# Side chains at a minibinder's interface with a DUF768 protein

Target, a DUF768 domain-containing protein from Hyphomicrobiales (possibly one domain of it): MNNAQMVKCFNEWMRRYIEEPGRFEAEFQSVNQFLADEADGREPTYGESCTALMQRIAEECPVG

Starting minibinder, 87 residues: SPEKVAKLKEILEETKDLLVELFDIKISKIEDPEVRERAEKLKELLVRLIDAVDNDAEKIDERGVINKPLEVFLKIKNKLKRLVKAA

Here is the predicted structure of the unmutated complex.
Amino acid sequence: MNNAQMVKCFNEWMRRYIEEPGRFEAEFQSVNQFLADEADGREPTYGESCTALMQRIAEECPVG
Amino acid sequence: SPEKVAKLKEILEETKDLLVELFDIKISKIEDPEVRERAEKLKELLVRLIDAVDNDAEKIDERGVINKPLEVFLKIKNKLKRLVKAA
């Protein structure tokens, strides 16, 4: 992926989160549910959940 | 591992600085004040996520899983460097 494609991808990502109120909260709840389902009864810390959310966000705009 | 905690906090601070720089560039080009306000709130939310990882770094290290945020945020930092350079 060249720089122009990466900028376009980021602009689309930014637009989605600006135009869809509540999308951030929905993604965060989805991440927390996924981590809870995988946990052996051990709940992730807030920082671990935030790391997983940031990873998911970064993956929504793949860079090749 | 106090070394890994210190490294993570360094990467997180660098990532936060780049993210703020990128958003400030993009926001400066937004004409609609309602859209601009929502972009500012998105920036603030992302900064708060980074701060949450920073505040939890010692606990994450104690739980033996600090390599995950080290890898995630190094990749995010490198992506942000490219975006800022291209902005």

The site is mostly helical. Its nonpolar residues include target Phe10, Trp13, Met14, Phe24 and Met54, and its polar ones include target Asn11, Glu25, Thr45 and Glu48. Three binder helices meet this surface. Every structure and outcome here is computed, and no binding has been measured.

## Contacts from binder helices 2 and 3

What happens when binder Leu45, which rests against target Phe24, is mutated to Lys?

Prediction: The design comes out ahead of the start and becomes the running best. Lys45 keeps the contact and adds a salt bridge to target Glu25. Lysine probably suits both neighbors, offering a hydrocarbon stem to the ring and a positive tip to the acid.

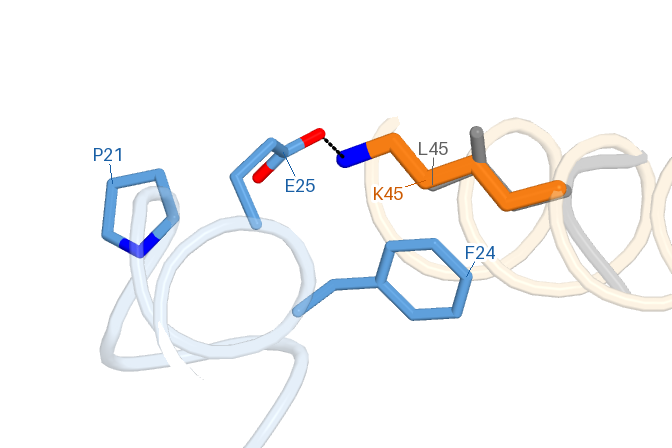
Leu45 to Lys beside target Pro21, Phe24 and Glu25, with the old side chain gray, the new one orange and target residues blue. The close-ups each come from a single predicted structure, whose polar contacts are dashed; the description keeps to bonds found in a majority of the models.

Binder Ile76 touches target Met54 and Ala58. How does Ile76 to Val fare?

Prediction: Valine comes out ahead and is carried forward with Lys45. It keeps target Met54 but lets go of Ala58, while binder Val72 now reaches that methionine too. The smaller side chain may let helix 3 settle more comfortably.

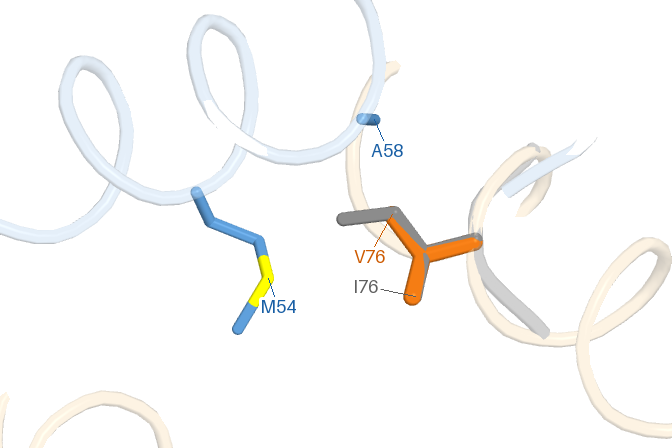
Ile76 to Val, with target Met54 and Ala58.

## Around target Phe10 and Met14

Binder Lys26 lies against target Phe10 and Met14 and hydrogen-bonds to Asn11, while binder Val35 grazes target Ile18. What follows from Lys26 to Ser with Val35 to Glu?

Prediction: The design is about level with the running best and is not kept. Ser26 retains only target Met14, and Glu35 meets target Ile18 near the like charge of Glu19. Binder Arg38 gains a hydrogen bond to the target Ile18 backbone, so gains may offset losses.

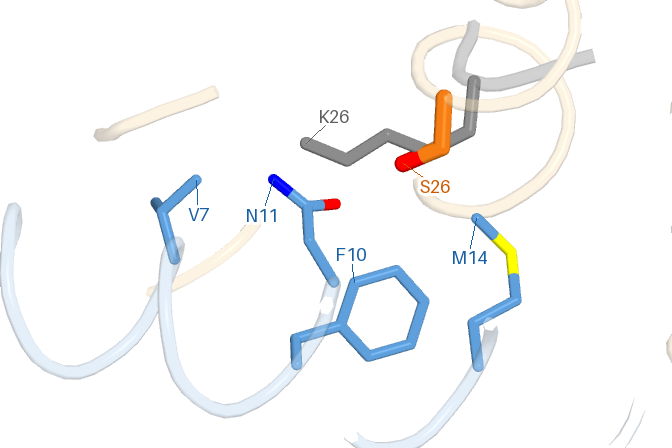
Lys26 to Ser, with target Val7, Phe10, Asn11 and Met14.

Binder Phe23 also contacts target Phe10 and Met14, and binder Lys79 skims target Met6, Ala58 and Cys61 through Val63. What about Phe23 to Glu with Lys79 to Arg?

Prediction: This pair falls far behind. Glu23 has no lasting target contact, and binder Lys26 loses its partners. Arg79 touches target Ala58 and Val63, hydrogen-bonding to the alanine's backbone. Trading a ring for a charge beside nonpolar residues is the likelier cause, though neither mutation is tested alone.

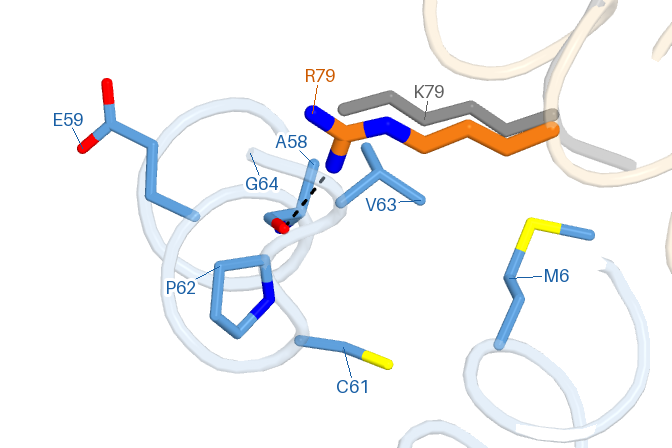
Lys79 to Arg, with target residues including Met6, Ala58 and Val63.

## Along binder helix 2 and its flanks

Binder Asp56 hydrogen-bonds to target Thr45 and the backbone of Gly47. What does Asp56 to Tyr do?

Prediction: Little changes, and Asp56 stays. The tyrosine lies across target Thr45, Tyr46 and Gly47, so added packing may make up for the lost hydrogen bonds.

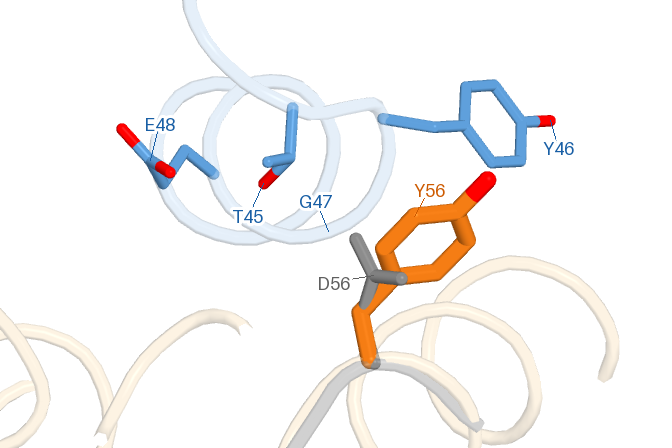
Asp56 to Tyr, with target Thr45, Tyr46, Gly47 and Glu48.

Binder Lys45 touches target Phe24 and pairs with Glu25. With Val76 now in the binder, what is the effect of Lys45 to Leu?

Prediction: The reversal lands far behind the running best. Leucine still touches target Phe24, but the salt bridge disappears and binder Leu49 loses its contact with that ring. This suggests that the charge pair matters.

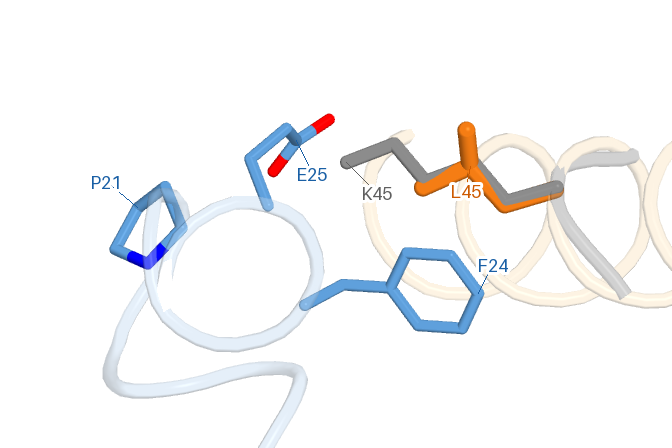
Lys45 to Leu, with target Pro21, Phe24 and Glu25.

Binder Phe23 sits against target Phe10 and Met14, and binder Leu83 against target Met6, Val7 and Phe10. How do Phe23 to Leu and Leu83 to Met fare together?

Prediction: They come out behind. Met83 keeps the same partners, whereas Leu23 holds target Phe10 but misses Met14. Leucine's shorter reach may be responsible, although the two effects cannot be separated.

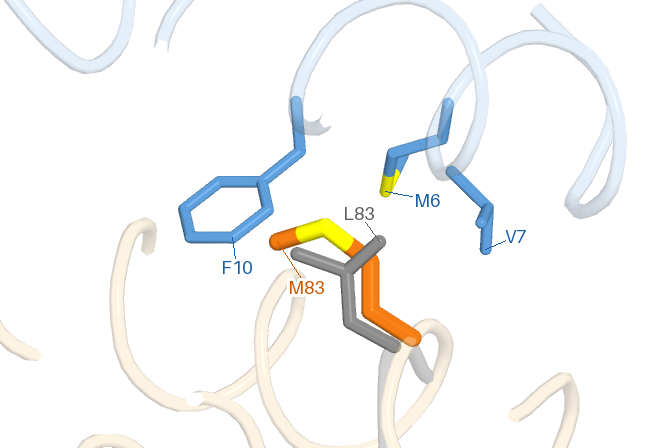
Leu83 to Met, with target Met6, Val7 and Phe10.

Binder Leu46 lightly brushes target Trp13, Phe24, Met54 and Ile57. What comes of Leu46 to Arg?

Prediction: The design drops far behind, and the model cannot place it reliably on the target, so no new contacts can be described. A long, charged side chain plausibly fits poorly in such nonpolar surroundings.

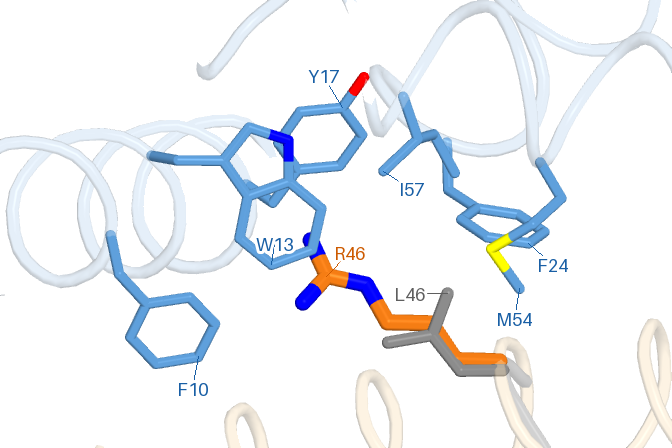
Leu46 to Arg laid onto the earlier design's pose, with target residues including Trp13, Phe24, Met54 and Ile57.

Binder Lys45 spans target Phe24 and Glu25. Where does Lys45 to Trp leave the design?

Prediction: It ends up far behind. Tryptophan contacts target Phe24 but cannot form the salt bridge. As with leucine, nonpolar contact alone seems a poor substitute for a complementary charge.

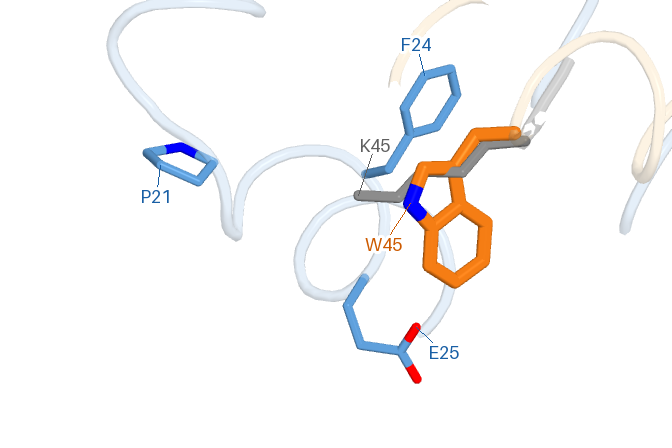
Lys45 to Trp, with target Pro21, Phe24 and Glu25.

What if binder Asp56, the hydrogen-bond partner of target Thr45 and Gly47, is mutated to Lys?

Prediction: The result is roughly a tie, and the running best stands. Lys56 only grazes target Gly47, and binder Arg63 and Val65 lose contact with target Glu48, including the arginine's salt bridge. The contacts do not explain why these losses cost so little.

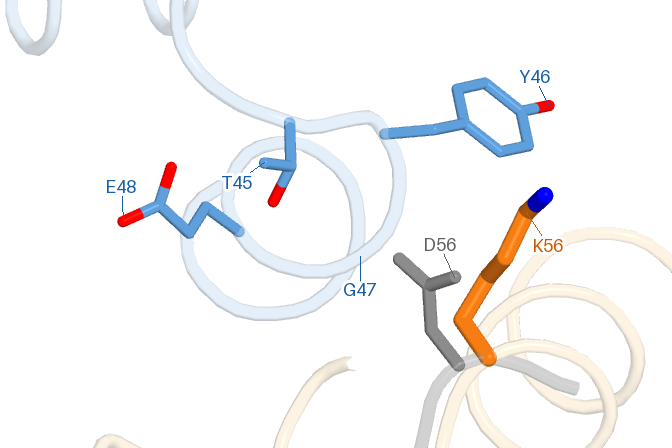
Asp56 to Lys, with target Thr45, Tyr46, Gly47 and Glu48.

## From target Met54 to the rim

Binder Val72 nestles against target Thr51, Met54 and Gln55. How does Val72 to Trp compare?

Prediction: Tryptophan puts the design far behind. Of those partners it keeps only target Gln55. The large ring probably cannot fit where valine sits between the helices.

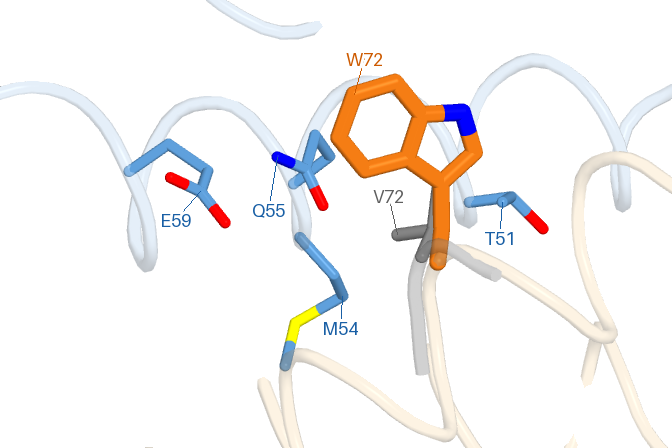
Val72 to Trp, with target Thr51, Met54, Gln55 and Glu59.

Binder Arg38 touches target Ile18, and binder Lys79 makes glancing contacts around target Met6, Ala58 and Val63. What do Arg38 to Lys and Lys79 to Gly bring?

Prediction: The design stays about even, and neither mutation is kept. Lys38 still touches target Ile18, and Gly79 forms a backbone-to-backbone hydrogen bond with target Val63. Binder Lys68 loses its hydrogen bond to target Gln55, so the changes may cancel.

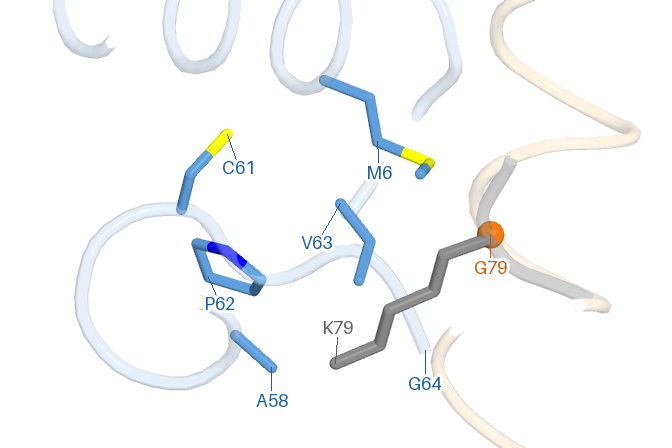
Lys79 to Gly, with target residues including Met6, Ala58 and Val63.

Binder Leu22 leans on target Phe10. What results from Leu22 to Tyr?

Prediction: This design comes out behind. Tyr22 still meets target Phe10, but binder Lys26 no longer does. The bulkier ring may crowd its neighbor.

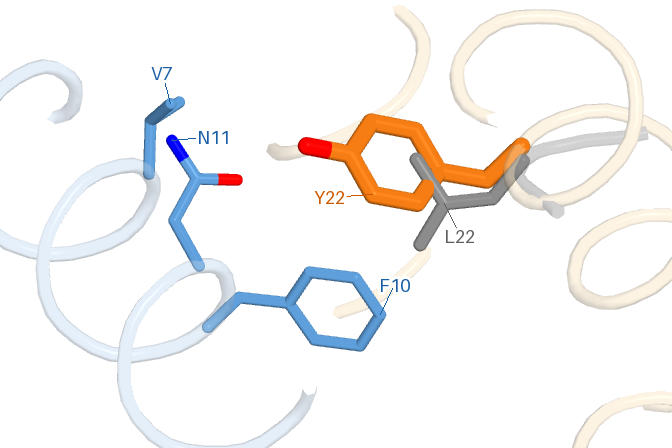
Leu22 to Tyr, with target Val7, Phe10 and Asn11.

## Binder helix 2 and the tip of helix 3

Binder Lys41 has no consistent contact with the target. What happens with Lys41 to Ala?

Prediction: The two designs are about level, and Lys41 remains. Alanine makes no lasting contact either, which probably explains the indifference.

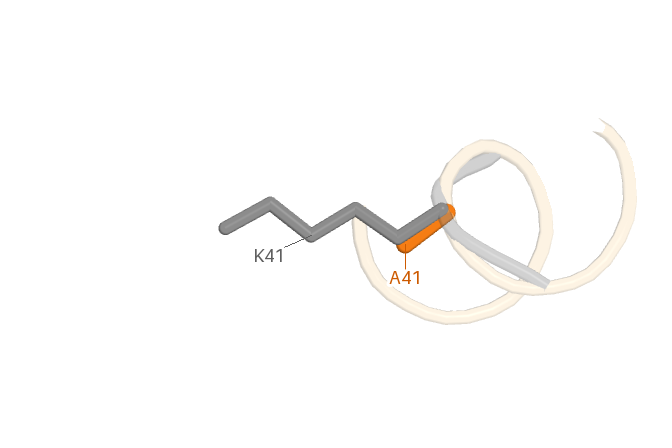
Lys41 to Ala, with no target residue near enough to draw.

Binder Leu49 contacts target Phe24, Cys50, Leu53 and Met54. How does Leu49 to Phe fare?

Prediction: It falls behind the running best. Phe49 picks up target Phe28 but loses Met54, and binder Val53 parts from target Cys50. The ring may disturb packing that fits leucine.

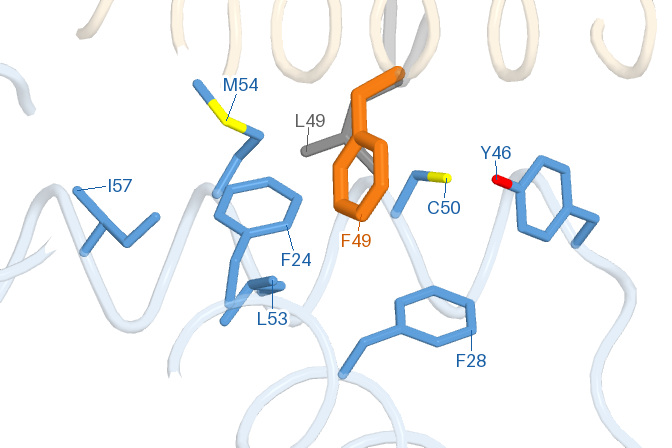
Leu49 to Phe, with target residues including Phe24, Phe28, Cys50, Leu53 and Met54.

Binder Ala52 rests on target Tyr46, and binder Ala86 just reaches target Val7. What follows from Ala52 to Gly with Ala86 to Met?

Prediction: The pair comes out ahead, and both mutations join the running best. Gly52 only skims target Tyr46, Gly47 and Cys50, while Met86 settles against target Asn3 and Val7. Binder Leu49 also gains target Phe28. Extra room at 52, longer reach at 86, or both could account for the gain.

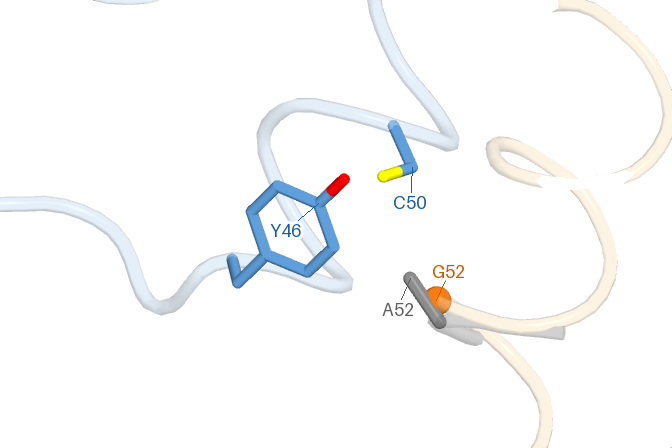
Ala52 to Gly, with target Tyr46 and Cys50.

## The whole interface

The overall best design carries Leu45 to Lys, Ala52 to Gly, Ile76 to Val and Ala86 to Met. It comes out far ahead of the start in the prediction, with a confidently modelled interface.

Its sequence: SPEKVAKLKEILEETKDLLVELFDIKISKIEDPEVRERAEKLKEKLVRLIDGVDNDAEKIDERGVINKPLEVFLKVKNKLKRLVKMA

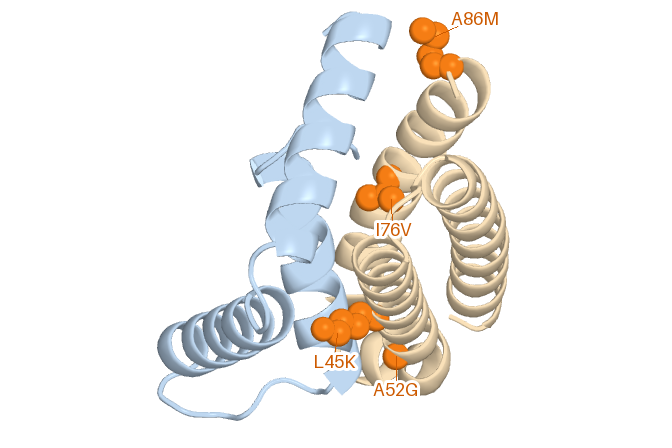
The final complex, with the target pale blue, the binder pale orange and side chains that differ from the start as orange spheres.

The predictions favor a closely fitted nonpolar face on the binder: Phe23 against target Phe10 and Met14, Leu46 and Leu49 around target Phe24, and compact valines at 72 and 76 against target Met54. Beside that face, they favor lysine at binder position 45, touching target Phe24 and pairing with Glu25. Binder Gly52 and Met86 are favored as a pair, while positions 41 and 56 tolerate the replacements tried.

The predictions argue against large rings at binder positions 22, 49 and 72, against leucine or tryptophan at 45, and against placing a charge in the nonpolar face at 46 and probably at 23.